# Fitting a nanobody to a Sulfuricurvum methylesterase

This site on a protein-glutamate methylesterase from Sulfuricurvum poses a mixed chemical problem. Phenylalanine, proline and methionine offer oily surface to cover, but they lie among polar groups that need hydrogen-bond partners once water is displaced.

Target sequence: MNISSLILIGASTGGPGRIYSILSALESHFVGSVVIAQHMSAPFIPSFINQLQSIVSLPIISVNEPQKIKRAHIYVCSVTSELVLKGGEVWIEPMEEGDYPYNPQIDRLFASASSLPASMRRLGIILTGIGDDGALGALSLYESGGECLFESEESSIVYGMPRRAKELVSNAHVAGIVEIIERIKDFGGCRV

Starting nanobody: QVQLVESGGGLVQPGGSLRLSCAASGFTISDYNMGWFRQDPGKEREFVAALDRVLGLTAYADSVKGRFTISRDNAKNTLYLQMNNPKPEDTAVYYCARIGSPDISVDPRDVDYWGQGTQVTVSS

The predicted pose of the binder on its target:
């Protein structure tokens, strides 16, 4: 079994600092698979990955071509990307670029996780950001049996995306960044 | 009052180097996303380089990547563009820009304050 816990993180305004805090807290024995969709123009993604890689021991992979999702790996979407099941393994694939106002789209990533096997534990996290990208994707993930976790108003730099997600997935947990970090570590710990 | 004053433009030989400076006043440069744009006559301003306020992330247009470097000096409240190995196609008016959106952006429509510009001419 290549992976048993998949963590999806969506963020916009204020997200880079939150993601930095999350990854700096991951220990070398963390075995979760993490996929990050941060609203960011593609030219900034290489610099973002370089900064994140300097503070976390787990390999960070830029998704600019199809990648197999592996345990204890972090994936950063360079463009809108979707998870797919191929030959019993989970892959992440970049999608054809459209003329969307936001890159990468969080909704498409989260919704694509809805079709993964029920035996795979999935956690969708929506962090600080303007707008509502991710809310419909989080609903799709939740309805498929995934877990959802949204950043609280008190913790958010901009309480837009997590508020919209909570409106659609009202039973989902809400937490500040410190508790979100602890829940990520628990979800992707050494054992499933 | 916010002001951005570019300097350091002029004539440069291909393969040489030039450093543009942008002195900022009326705000603290490290509190904002900053960028450099350039404009040919009759065209829209195009992205050259940008620097993110939070993590210091950088981005460059493909045409200048590997040759130009954006940086800042917070003590001097100044943004820089180091232009190494310039080419004739780099000839343009270069503008310092304060990006008004909280997200880092390469879109000139997200700029809230422009400098007056400095001419860079790359001779043959």
């Amino acid at each position: 079994m290549n992976i048993s816990s998949l963590i999806l993180i969506g963020a916009s305004t204020g997200g880079p600092g939150r993601i930095y805090s999350i990854l700096s807290a991951l220990e070398s024995h963390f075995v979760g698979s993490v996929v990050i969709a941060q609203h960011m123009s593609a030219p900034f993604i290489p610099s973002f990955i370089n900064q994140l890689q300097s503070i976390v021991s787990l390999p960070i992979i830029s998704v600019n071509e199809p990648q197999k999702i592996k345990r204890a790996h972090i994936y950063v979407c360079s463009v809108t990307s979707e998870l797919v099941l191929k030959g019993g393994e989970v892959w992440i694939e970049p999608m054809e670029e459209g003329d969307y106002p936001y890159n990468p789209q969080i909704d498409r990533l989260f919704a694509s996780a809805s079709s993964l096997p029920a035996s795979m534990r999935r956690l969708g996290i929506i962090l600080t950001g303007i707008g509502d990208d991710g809310a419909l994707g989080a609903l799709s993930l939740y309805e498929s049996g995934g877990e959802c976790l949204f950043e609280s108003e008190e913790s958010s730099i901009v309480y837009g995306m997590p508020r919209r997600a909570k409106e659609l997935v009202s039973n989902a947990h809400v937490a500040g960044i410190v508790e979100i970090i602890e829940r990520i570590k628990d979800f992707g710990g050494c054992r499933v | 009052q916010v002001q951005l004053v570019e300097s350091g433009g002029g004539l440069v030989q291909p393969g040489g180097s030039l450093r543009l400076s942008c002195a900022a006043s009326g705000f603290t440069i490290s509190d904002y996303n900053m960028g450099w744009f350039r404009q040919d006559p009759g065209k829209e301003r195009e992205f050259v380089a940008a620097l993110d306020r939070v993590l210091g992330l950088t981005a460059y247009a493909d045409s200048v990547k590997g040759r130009f470097t954006i940086s800042r000096d917070n003590a001097k409240n100044t943004l820089y563009l180091q232009m190494n190995n310039p080419k004739p196609e780099d000839t343009a008016v270069y503008y310092c820009a304060r990006i008004g959106s909280p997200d880092i952006s390469v879109d000139p429509r997200d700029v809230d304050y422009w400098g007056q510009g400095t001419q860079v001419t790359v001779s043959s």

Numbering is sequential along each chain, not by an antibody scheme. Initially, the binder's CDR2 loop lies mainly against helical target residues, including Pro43, Phe44, Ser47, Phe48 and Gln51, while CDR3 reaches the target's Phe44 and Thr13.

All structures and binding outcomes here are computed predictions, untested by experiment. Each candidate is made from and compared with the parent sequence, meaning the best design so far.

## 1. Ala59 to Leu

Ala59 in CDR2 rests against the target's Pro43 and Phe44. Would the binder be expected to bind better or worse after Ala59 to Leu?

Far worse, by prediction, so alanine stays. No reliable placement emerges for the candidate, which suggests that leucine is too bulky for a space suited to a methyl group.

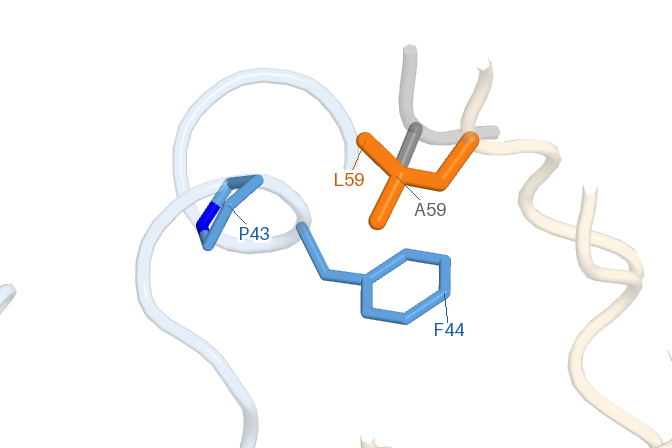
Ala59 to Leu beside target Pro43 and Phe44, with the old side chain gray, the new one orange and target residues blue. Here and below, any dashes link polar atoms that lie close in one sampled model; the text follows the consensus of the predictions, so the two can differ.

## 2. Ile99 to Tyr

Ile99 in CDR3 makes no consistent target contact. How should the Ile99 to Tyr candidate rank against the parent sequence?

Below it in predicted binding, and the mutation is dropped. The candidate's pose is uncertain, so contacts cannot explain the loss, though a large ring might disturb the loop's shape.

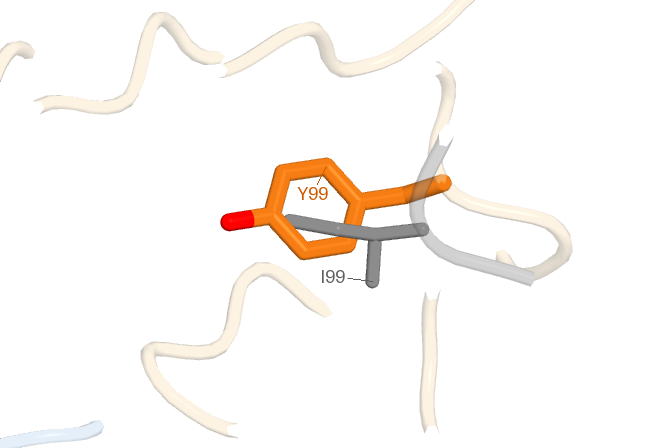
Ile99 to Tyr, with no target residue near enough to draw.

## 3. Ser101 to Glu

Ser101 in CDR3 also lacks a lasting contact with the target. Does Ser101 to Glu raise predicted binding?

It does, and Glu101 enters the parent sequence. Glutamate makes no steady contact either, leaving the gain unexplained. Longer-range electrostatics or a change in the loop's preferred shape could contribute.

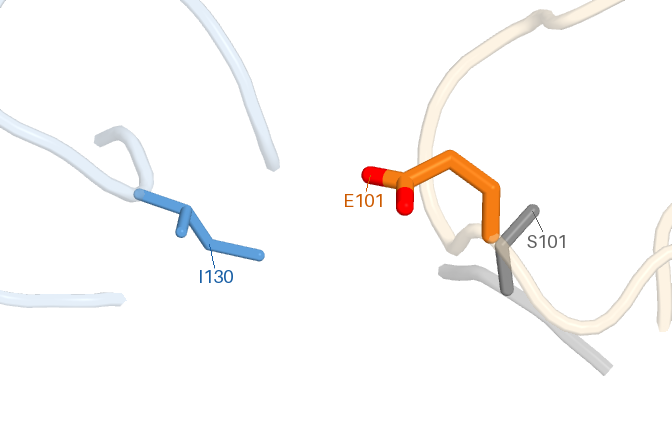
Ser101 to Glu, shown with target Ile130.

## 4. Thr58 to Met

Thr58 in CDR2 hydrogen-bonds through its backbone to the target's Ser47. What is the binding outcome of Thr58 to Met?

No meaningful shift is predicted, and threonine is retained. Methionine makes the same bond, probably because a main-chain interaction depends little on this side chain.

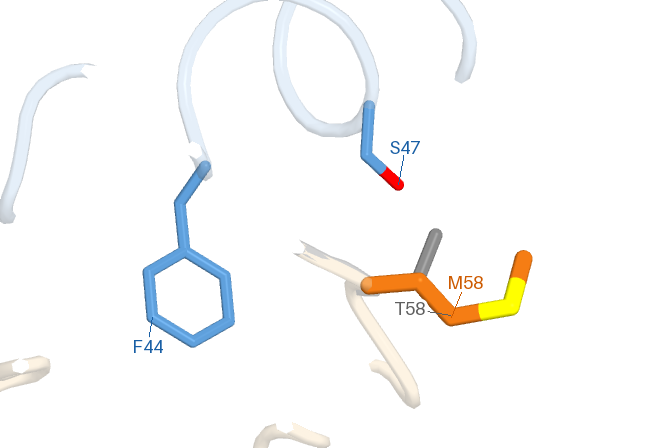
Thr58 to Met near target Phe44 and Ser47.

## 5. Ala59 to Ser

The methyl group of binder Ala59 meets the target's Pro43 and Phe44. Does Ala59 to Ser make a better or a worse binder?

A far worse one, as modelled, and it is set aside. It has no dependable pose. Serine adds only a hydroxyl, but burying that against nonpolar rings is probably costly. Together with leucine, it suggests that this position must be both small and nonpolar.

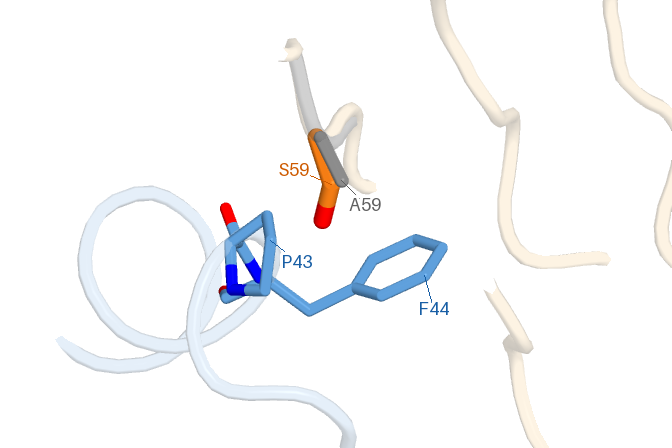
Ala59 to Ser, laid onto the earlier design's pose, with target Pro43 and Phe44.

## 6. Glu101 to Gly and Val106 to Glu

In CDR3, Glu101 has no steady target partner, while Val106 touches the target's Ser41 and Phe44 and bonds to Ser41 through its backbone. Is binding preserved with Glu101 to Gly and Val106 to Glu?

No, predicted binding is greatly reduced, and neither mutation is kept. The complex cannot be modelled with confidence. A charge beside target Phe44 is a plausible cause, as is a looser loop with glycine, but their effects cannot be separated.

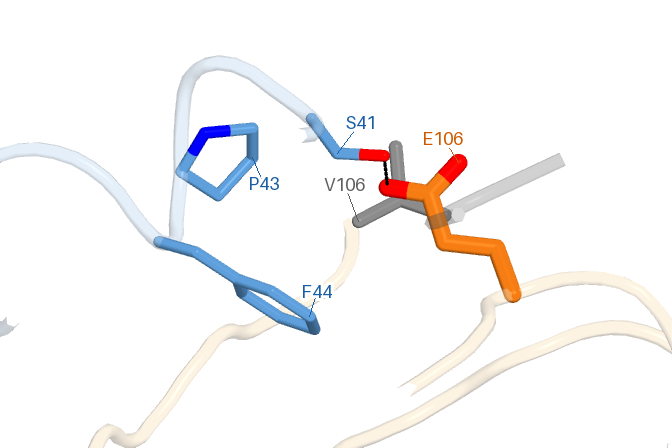
Val106 to Glu with target Ser41, Pro43 and Phe44.

## 7. Ser105 to Gly

Ser105 in CDR3 only grazes the target's Ser41 and Phe44. Would binding be better or worse after Ser105 to Gly?

Worse, according to the prediction, so serine stays. Glycine has the same faint contacts, which therefore do not explain the loss. Its extra flexibility may unsettle the neighbouring binder residues.

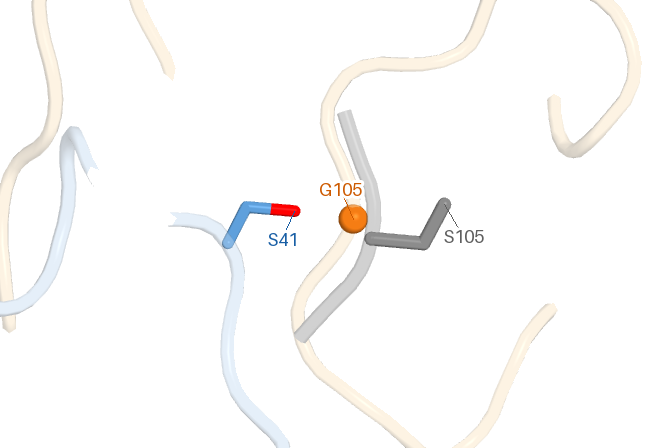
Ser105 to Gly beside target Ser41.

## 8. Asp103 to Tyr

Asp103 in CDR3 hydrogen-bonds to the backbone of target Thr13. Where should the Asp103 to Tyr candidate rank against the parent sequence?

Above it in computed binding, so it becomes the parent sequence. Tyrosine lies against the target's His39 and Tyr102. The Thr13 bond disappears, as does a backbone bond from binder Ile104 to target Ser41. The added packing, or removal of the negative charge, apparently outweighs both losses.

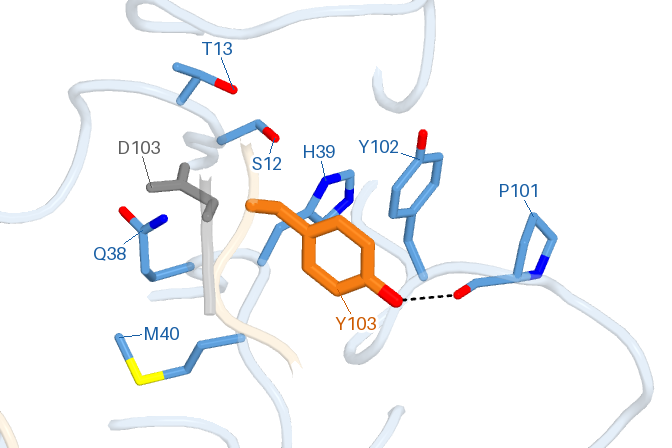
Asp103 to Tyr among target Ser12, Thr13, Gln38, His39, Met40, Pro101 and Tyr102.

## 9. Ser105 to Val

Binder Ser105 still brushes the target's Ser41 and Phe44. Does Ser105 to Val raise binding?

It does not; predicted binding falls sharply, and the mutation is discarded. Valine's contacts are just as marginal and offer no explanation. Since glycine also loses, serine may support the loop's shape by being compact and polar without being too flexible.

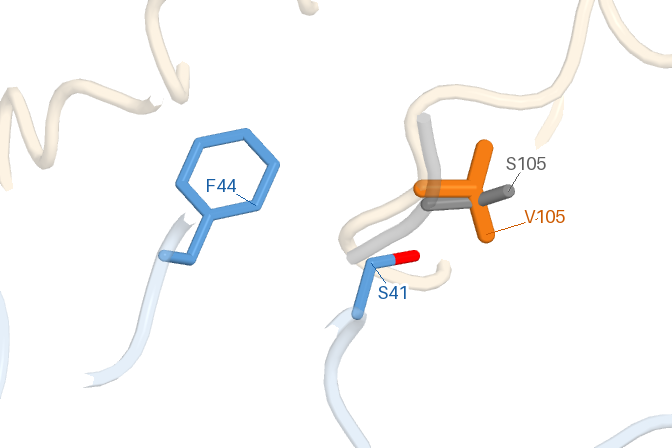
Ser105 to Val near target Ser41 and Phe44.

## 10. Ile104 to Leu

Ile104 in CDR3 sits against the target's Met40 and Phe44 and shares a backbone-to-backbone hydrogen bond with target Ser41. What does Ile104 to Leu do to binding?

An improvement is predicted, and Leu104 is carried forward. It keeps those contacts and adds another bond from its backbone to Ser41. Moving the side-chain branch away from the main chain may let the backbone settle more closely.

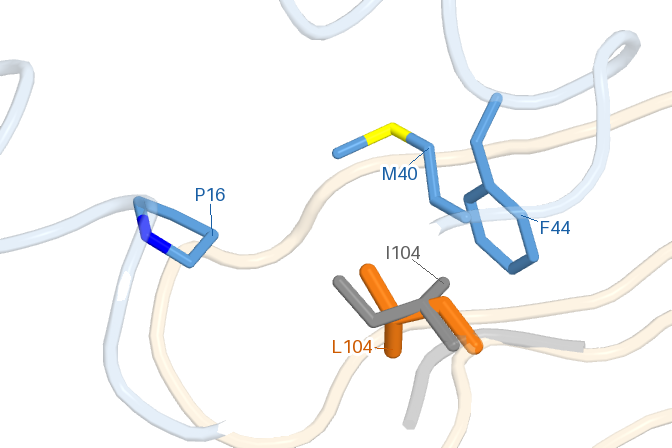
Ile104 to Leu with target Pro16, Met40 and Phe44.

## 11. Leu104 to Ile and Ser105 to Thr

Binder Leu104 contacts target Met40 and Phe44 and bonds to Ser41, while binder Ser105 skims Ser41 and Phe44. Do Leu104 to Ile and Ser105 to Thr together give a better or a worse binder?

A worse binder is predicted, and the parent sequence stands. Isoleucine lacks the added backbone bond to Ser41, and threonine touches as lightly as serine. Undoing the previous gain could account for the loss, so threonine's own effect is unclear.

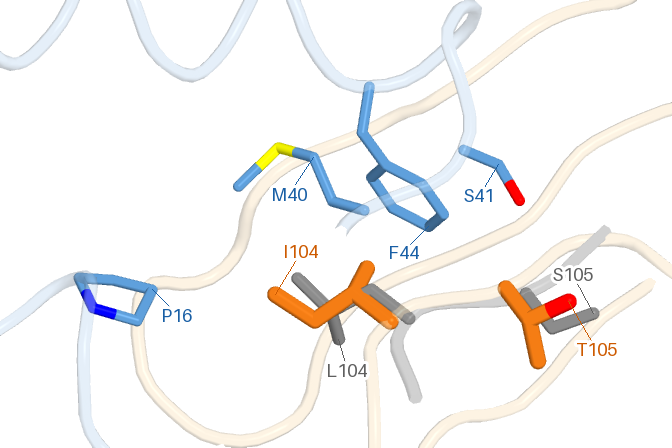
Leu104 to Ile and Ser105 to Thr with target Pro16, Met40, Ser41 and Phe44.

## 12. Val106 to Leu

Binder Val106 now nestles against the target's Ser41, Pro43 and Phe44, with its backbone bonded to Ser41. Is binding preserved after Val106 to Leu?

No, it is reduced in the prediction, and valine remains. Leucine keeps these contacts, but others along the loop change. Binder Tyr103 trades target His39, Met40 and a bond to the Asn103 backbone for Ser12 and Thr13, while binder Pro102 meets target Tyr102. The longer side chain may push CDR3 into a less favorable position.

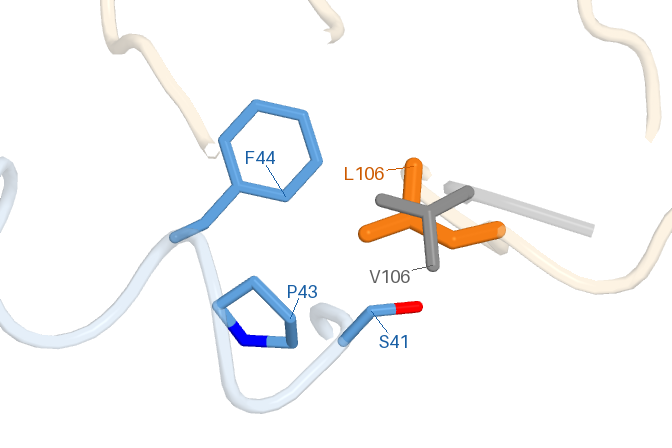
Val106 to Leu against target Ser41, Pro43 and Phe44.

## 13. Leu55 to His and Tyr103 to Arg

Leu55 in CDR2 touches target Pro16 and bonds through its backbone to target Gln51. Binder Tyr103 contacts the target's His39, Met40 and Tyr102 and bonds to the backbones of its Ser41 and Asn103. Would binding be better or worse after Leu55 to His and Tyr103 to Arg?

Better, as computed, and both join the parent sequence. His55 keeps the Gln51 bond without touching Pro16. Arg103 hydrogen-bonds to target Tyr102 and lies along that ring and target Ile130. This candidate alone cannot show which mutation helps.

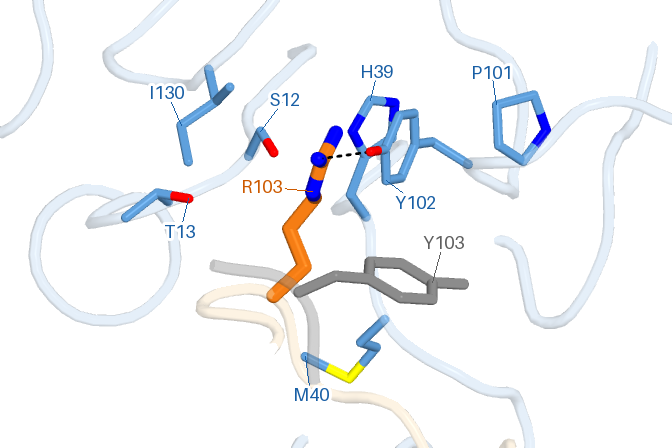
Tyr103 to Arg among target Ser12, Thr13, His39, Met40, Pro101, Tyr102 and Ile130.

## 14. His55 to Asn

Binder His55 engages target Gln51 through a backbone hydrogen bond. How should the His55 to Asn candidate rank against the parent sequence?

Level with it in predicted binding, so histidine stays. Asparagine preserves the bond, suggesting that either polar side chain suits a position where the backbone makes the contact.

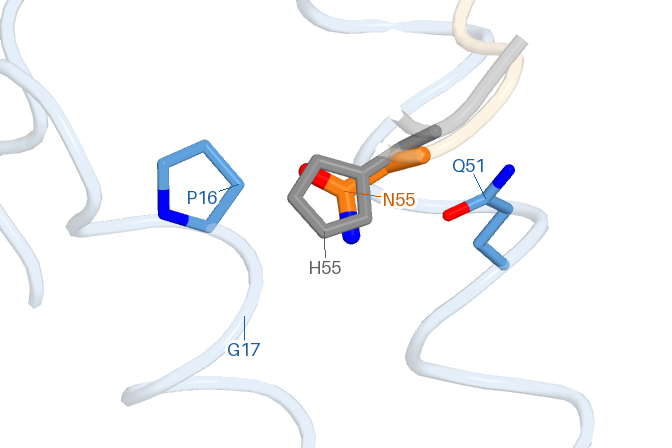
His55 to Asn near target Pro16, Gly17 and Gln51.

## 15. Leu57 to Val

Leu57 in CDR2 fits against the target's Phe44, Ser47, Phe48 and Gln51. Does Leu57 to Val strengthen binding?

No, it greatly lowers modelled binding, and leucine is kept. Valine no longer reaches Gln51, though its other contacts remain. New hydrogen bonds from binder His55 to the target's Gly17 backbone and from binder Thr58 to target Ser47 do not compensate. Leucine's length is probably needed to cover this helical surface.

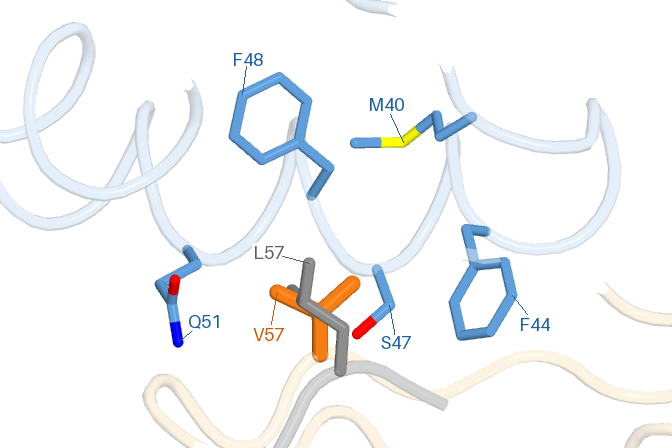
Leu57 to Val with target Met40, Phe44, Ser47, Phe48 and Gln51.

## 16. Arg103 to Tyr

Binder Arg103 bonds to target Tyr102 and rests on it and on Ile130. What is the binding outcome of Arg103 to Tyr?

No appreciable change is predicted, and arginine remains. Tyrosine again contacts target His39, Met40 and Tyr102 and bonds to the Ser41 and Asn103 backbones. The two arrangements seem comparable, which points to Leu55 to His as the likely source of the gain in candidate 13, although the contacts do not show why.

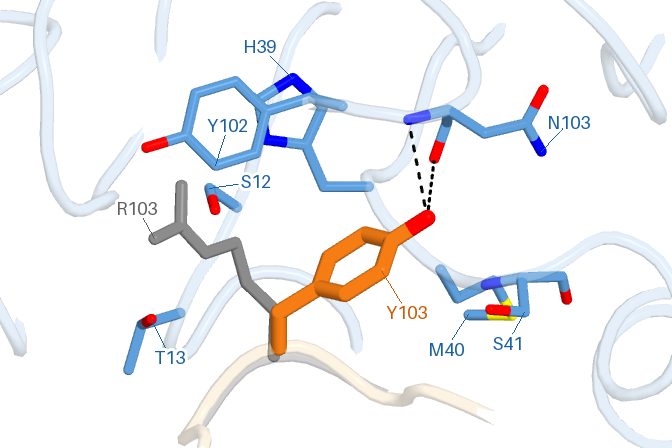
Arg103 to Tyr among target Ser12, Thr13, His39, Met40, Ser41, Tyr102 and Asn103.

## 17. Leu104 to Tyr

Binder Leu104 covers the target's Met40 and Phe44, with its backbone bonded to Ser41. Does Leu104 to Tyr make a better or a worse binder?

Neither; predicted binding stays comparable, and leucine is retained. Tyrosine keeps these contacts and reaches target Pro16, while binder Val106 loses its backbone bond to Ser41. The gain and loss may offset each other.

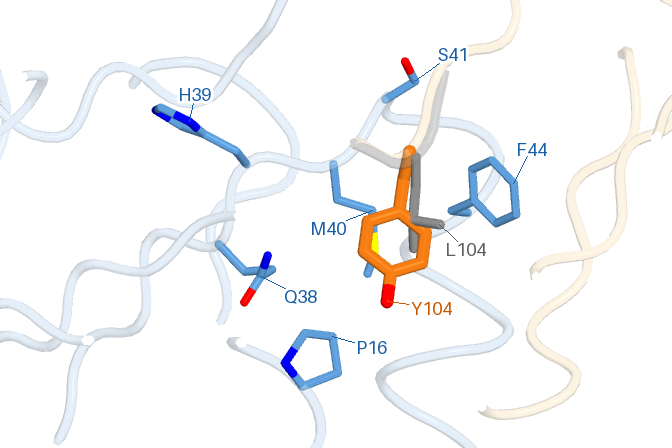
Leu104 to Tyr with target Pro16, Gln38, His39, Met40, Ser41 and Phe44.

## What the predictions favor

Candidate 13 is the best design overall, with a confidently modelled interface and far better predicted binding than the start. Its net mutations are Leu55 to His, Ser101 to Glu, Asp103 to Arg and Ile104 to Leu.

Final sequence: QVQLVESGGGLVQPGGSLRLSCAASGFTISDYNMGWFRQDPGKEREFVAALDRVHGLTAYADSVKGRFTISRDNAKNTLYLQMNNPKPEDTAVYYCARIGEPRLSVDPRDVDYWGQGTQVTVSS

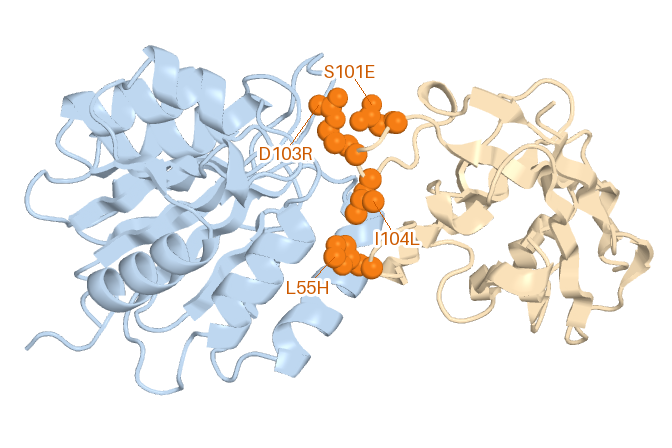
The whole final complex, with the target pale blue, the binder pale orange and side chains that differ from the start as orange spheres.

The predictions favor closely fitted nonpolar side chains around the target's Phe44, supplied by binder Ala50, Leu57, Ala59, Leu104 and Val106, with framework Phe47 against target Pro43. Size matters: binder position 59 favors alanine, 57 the reach of leucine, and 106 the compactness of valine. Position 104 takes leucine or tyrosine, neither of which branches next to the backbone.

The target's polar Gln51, Ser47 and Ser41 are met by the binder's backbone at 55, 58, 104 and 106. Histidine or asparagine serves at 55, and threonine or methionine at 58. Elsewhere in the binder, the predictions favor arginine or tyrosine at 103 to reach target Tyr102, along with Ile99, Glu101 and Ser105, which matter despite little direct contact.

The changes to avoid, by these predictions, are adding bulk or polarity at 59, shortening Leu57, lengthening Val106, placing tyrosine at 99, and exchanging Ser105 for glycine or valine.